# A nanobody against head completion nuclease

The target was head completion nuclease: MAGRNTIKTKFECRNPAKYVGDPSNIICRSSWERFFASNLDNNPQVEKWASEEIAIKYVSPKDGEVHRYFVDFLVKFKSGKVVLVEVKPFGQTQPPQKPKKNSNKAVARYHEEYMTFAVNQAKWHAAREFCKRNGFTFEVVTENELRKLGMPI

The starting nanobody, numbered sequentially along its chain: EVQLQASGGGFVQPGGSLRLSCAASGATSSPRRAGWFRQAPGKEREFVSAIYLKIDGIHYYADSVKGRFTISRDNSKNTVYLQMNSLRAEDTATYYCAWGRRIFDDDDYDYWGQGTQVTVSS

All structures and binding outcomes here are computed predictions, with no affinity measurements behind them.

## CDR1 and CDR3

The first variant carried R32->T in the binder's CDR1. The starting design had no reliable pose, so R32 had no contacts to assign. Predicted binding was weaker. The threonine variant also lacked a settled pose, leaving no structural explanation.

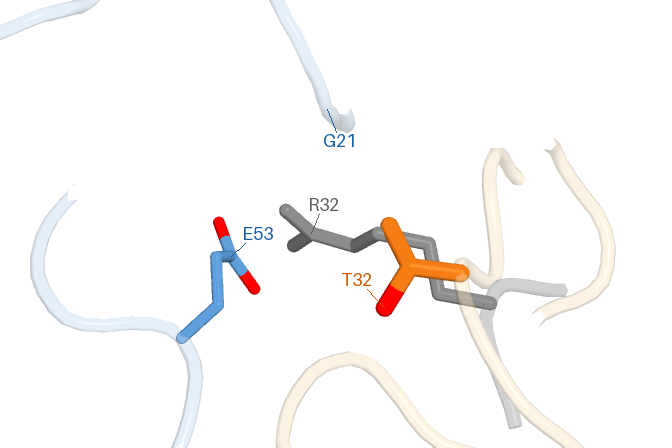
R32->T near the target's G21 and E53, with the old side chain gray, the new one orange and target residues blue. Dashes in these pictures mark polar contacts in a single prediction; a bond that most other predictions lack is treated as absent in the text.

Again from the start, R102->Y, I103->Y and D106->Y replaced three CDR3 residues with no defined contacts. This variant scored below the starting design. Tyrosines offer broad packing surfaces, but these produced no dependable placement.

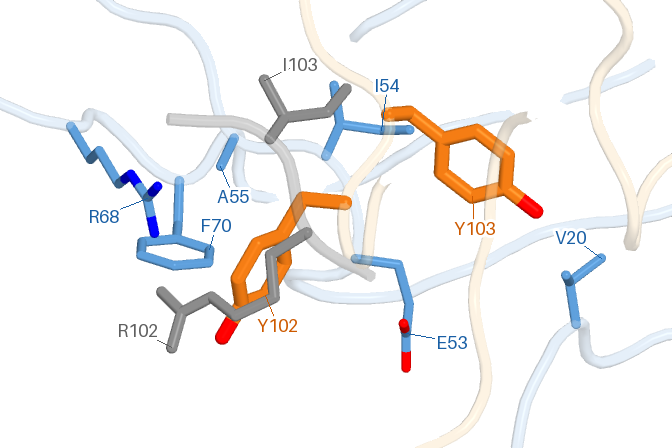
I103->Y and R102->Y near the target's V20, E53, I54, A55, R68 and F70, with the old binder laid onto the new pose.

The next variant combined R102->Y and I103->Y with D107->H, on the same unplaced loop. The change was computed to be unfavorable, and the pose remained uncertain.

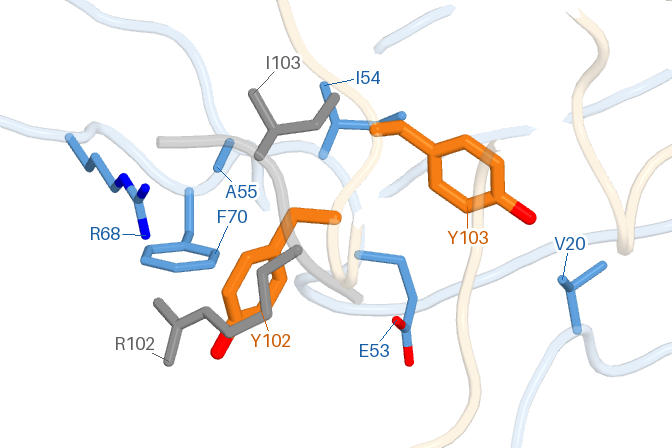
I103->Y and R102->Y by the target's V20, E53, I54, A55, R68 and F70, with the old binder superposed on the new pose.

P31->S in CDR1 then accompanied I103->Y and D106->Y, all at positions without known contacts. Predicted binding was stronger, and this variant became the running best. A pose emerged in which the binder's Y103 grazed the target's E53, A55 and F70, while its S31 and Y106 made no lasting contact. Removing proline may have freed CDR1, but no mutation could be credited alone.

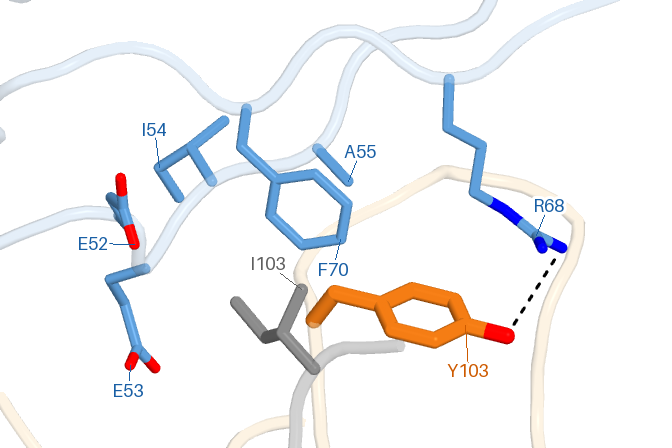
I103->Y among the target's E52, E53, I54, A55, R68 and F70.

On that design came S30->R, R102->Y and D107->H. The binder's S30 had no stable partner, its R102 brushed the target's E53, and its D107 brushed the target's K57. The modelled interface deteriorated sharply and the pose was lost. Both light contacts had joined opposite charges, so they may have helped orient the loop.

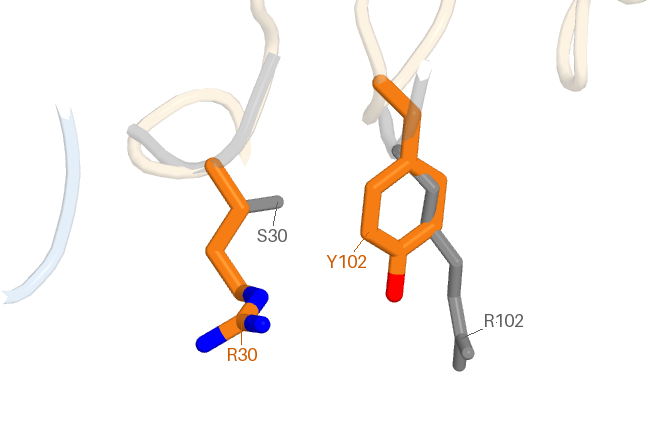
R102->Y and S30->R, with the variant laid onto the earlier pose and no target residue close enough to draw.

## CDR2 and the flanks of CDR3

I55->D and D56->Q in CDR2 were tried with Y106->N. The binder's I55 had packed against the target's V20, K48 and K76, its D56 made a backbone hydrogen bond to the target's K76, and its Y106 had no steady partner. The variant scored far below the running best and had no reliable pose. Aspartate would be a poor substitute for isoleucine against valine and lysine's hydrocarbon stem, though it was not tested separately.

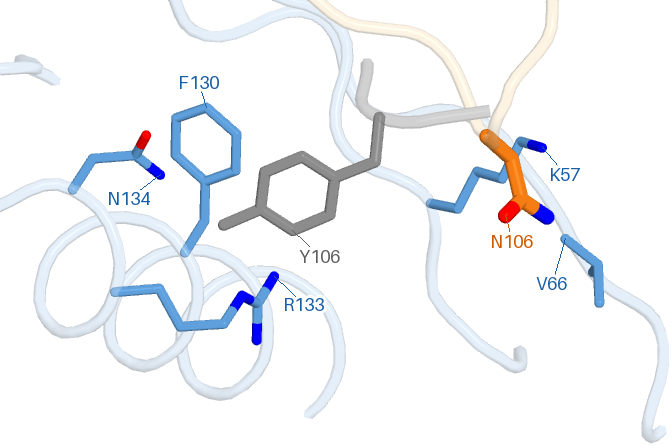
Y106->N near the target's K57, V66, F130, R133 and N134, with the variant laid onto the earlier pose.

Another variant joined G100->A to R102->Y and D107->H. The binder's G100 made no consistent contact, while its R102 and D107 lightly met the target's E53 and K57, respectively. Predicted binding was much weaker. The pose dissolved, and the alanine's effect could not be separated from the others.

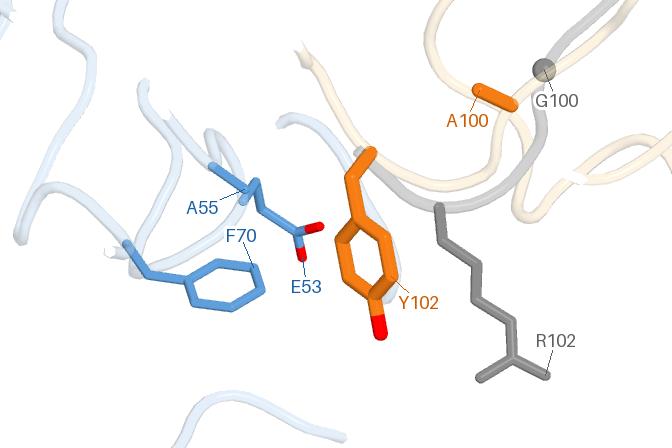
R102->Y and G100->A, with the target's E53, A55 and F70.

R102->Y was then made alone, removing the binder arginine that skimmed the target's E53. It was computed to be strongly unfavorable, with no settled pose. In this background the arginine seemed to matter more than its slight contact suggested, and its loss could account for the other setbacks involving it.

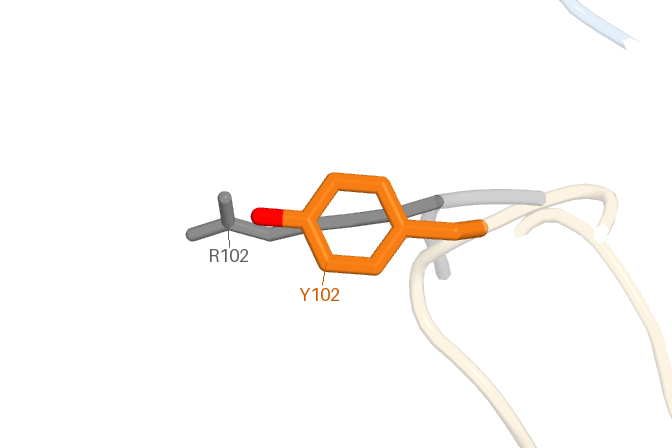
R102->Y, with no target residue near enough to draw.

## The CDR3 tip and neighboring loops

G57->L, F104->L and D105->E came next. The binder's G57 had grazed the target's K76, its F104 rested on the target's I54 and F130, and its D105 just reached the target's A55 and K57. The modelled interface deteriorated greatly, leaving no trustworthy pose. Crowding in CDR2 or lost aromatic packing were both plausible causes.

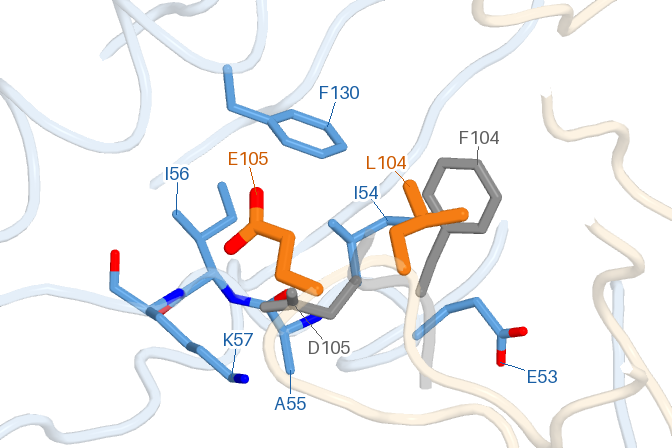
D105->E and F104->L near the target's E53, I54, A55, I56, K57 and F130, with the variant laid onto the earlier pose.

F104->M, D105->I and Y106->I made the loop tip aliphatic. They replaced the binder's ring on the target's I54 and F130, its acid near the target's K57, and a tyrosine without a regular partner. This variant scored below the running best and lost its pose. Hydrophobicity alone apparently did not suit a surface that also bore charges.

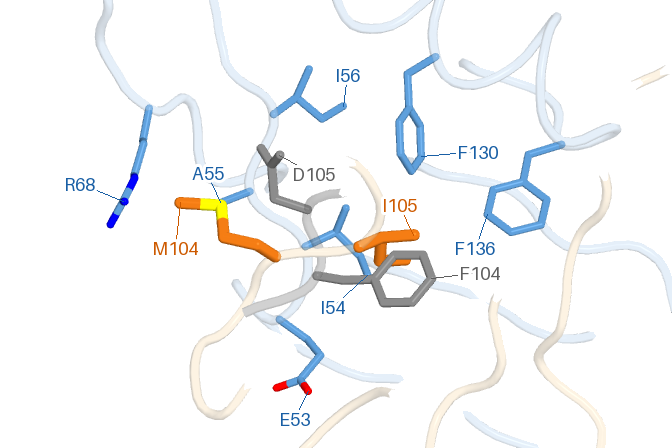
F104->M and D105->I beside the target's E53, I54, A55, I56, R68, F130 and F136.

I55->L, F104->Y and Y106->E altered the binder's packing against the target's V20, K48 and K76 and against its I54 and F130, and put an acid at an unengaged position. Predicted binding was weaker, with no dependable pose. The first two mutations were conservative, but their effects could not be told apart from the added charge.

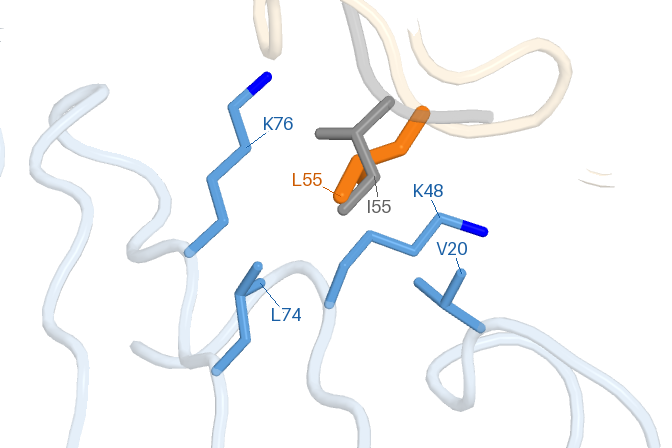
I55->L among the target's V20, K48, L74 and K76.

Y103->H, F104->Y and D108->G were tried together. The binder's Y103 had skirted the target's E53, A55 and F70, its F104 lay on the target's I54 and F130, and its D108 formed a salt bridge with the target's R68. The combination was computed to be highly unfavorable, and the pose vanished. Glycine cannot form that bridge, which may have contributed.

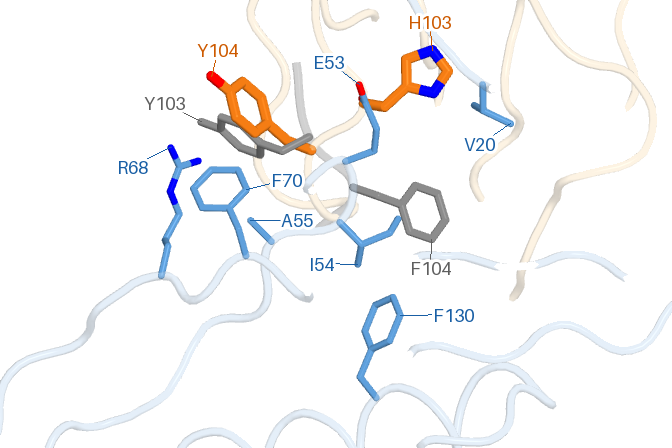
Y103->H and F104->Y near the target's V20, E53, I54, A55, R68, F70 and F130.

S30->R, R102->Y and F104->Q replaced the binder's unengaged serine, its arginine near the target's E53, and its phenylalanine on the target's I54 and F130. Predicted binding was much stronger, and this became the running best.

The pose shifted. The binder's R30 formed a salt bridge with the target's E53, its Y102 packed on the target's E53, A55 and F70, and its Q104 lightly met the target's A55, R68 and F130. The binder's Y52 left the target's E53 for F136, its Y60 hydrogen-bonded to the backbone of the target's N134, and its D56 approached the like-charged target residue E47. R30 may have taken over charge pairing from R102, freeing that position for a ring. Since both mutations had fared badly with D107->H, the gain probably also depended on gaining Q104, keeping D107, or both.

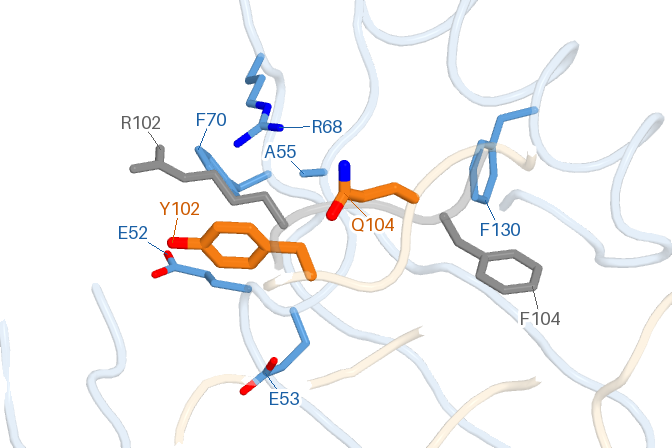
R102->Y and F104->Q near the target's E52, E53, A55, R68, F70 and F130, with the old binder laid onto the new pose.

## The rim and center of the contact surface

D107->H was made alone on the new running best, where the binder's D107 had no persistent target contact. The variant scored far below it. Histidine found no partner either; the binder's I58 lost its packing on the target's F136, while its D56 moved away from the target's E47. The contacts did not explain so large a drop, though the aspartate may have supported the loop's shape or charge.

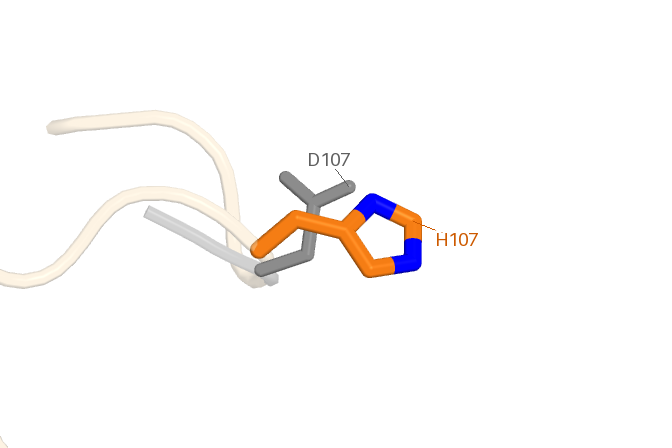
D107->H, with no target residue within drawing range.

G100->A added a methyl group at the base of the binder's CDR3, where glycine made no steady target contact. The modelled interface improved, and the mutation was carried forward. Alanine stayed clear of the target too, but the binder's R33 gained a hydrogen bond to the target's N134. A stiffer loop base may have helped, a benefit presumably masked earlier by R102->Y and D107->H.

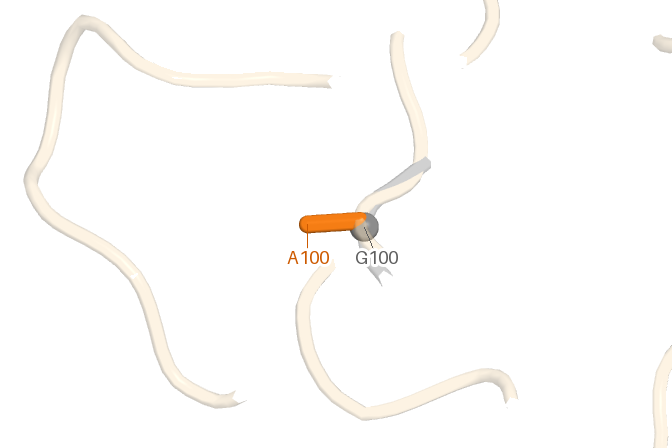
G100->A, with no target residue close enough to show.

Y52->R replaced the binder's CDR2 ring that lay against the target's F136. Predicted binding was far weaker. Arginine still packed there and hydrogen-bonded to the target's N134, and the binder's Y103 gained contact with the target's L74. However, the binder's I55 left the target's V20, its I58 left the target's F136, and the backbone bond to the target's K76 passed from binder D56 to I55. The tyrosine probably held CDR2 in a better packing arrangement.

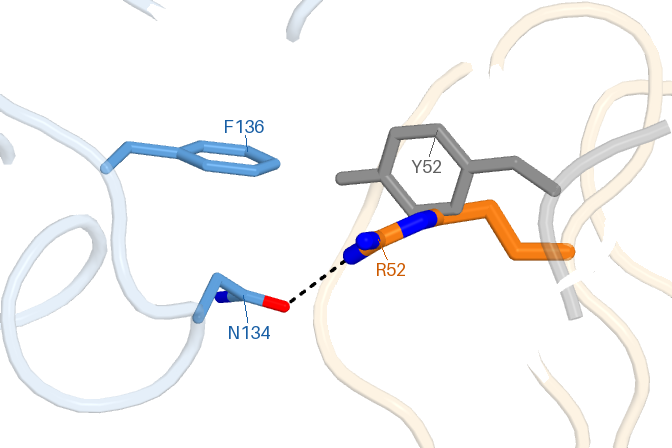
Y52->R beside the target's N134 and F136.

Y103->H changed the binder residue that packed on the target's V20, E53 and I54 and made backbone-to-backbone hydrogen bonds with the target's E53 and A55. It was computed to be very unfavorable, and no reliable pose remained. Histidine has the same backbone, so the larger, less polar tyrosine ring was probably needed to hold that pairing in place.

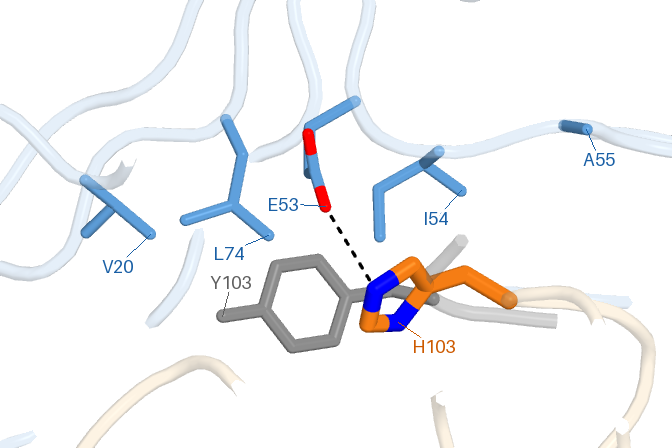
Y103->H near the target's V20, E53, I54, A55 and L74.

## The assembled interface

The best design carried S30->R, P31->S, G100->A, R102->Y, I103->Y, F104->Q and D106->Y. It scored far above the start and had a confidently predicted interface.

Its sequence was: EVQLQASGGGFVQPGGSLRLSCAASGATSRSRRAGWFRQAPGKEREFVSAIYLKIDGIHYYADSVKGRFTISRDNSKNTVYLQMNSLRAEDTATYYCAWARYYQDYDDYDYWGQGTQVTVSS

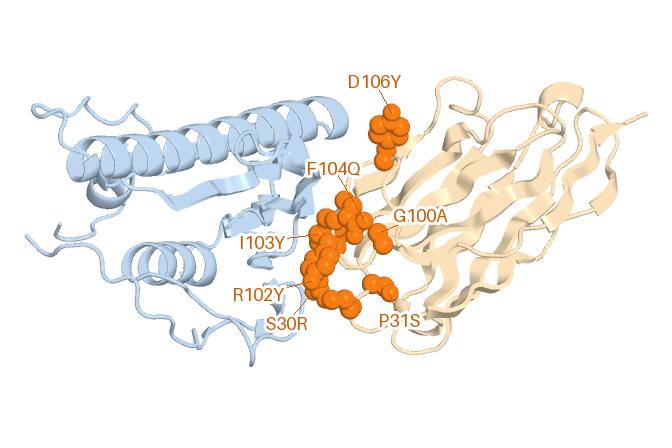
The final complex, with the target pale blue, the binder pale orange and side chains differing from the start as orange spheres.

## What this target wants

The predictions favored backbone pairing with the target's E53 and A55, supported by binder tyrosines at 102 and 103 packing over those residues and the target's V20, I54 and F70. Complementary charges surrounded this core. The binder's R30 and R32 paired with the target's E53, while its D105 met the target's R133, its D108 the target's K57 and R68, and its D110 the target's R68. The binder's Y106 also packed on the target's R133.

In CDR2, the models favored nonpolar packing, with the binder's Y52 and I58 on the target's F136 and its I55 on the target's V20 and L74. The binder's R33 and framework Y60 hydrogen-bonded to the target's N134. Away from direct contact, alanine at binder position 100 and aspartate at 107 were preferred.

The predictions argued against histidine at binder positions 103 or 107 and arginine at 52. Tyrosine at 102 was favored only in the company of R30 and Q104, so it should not be treated as an independent gain.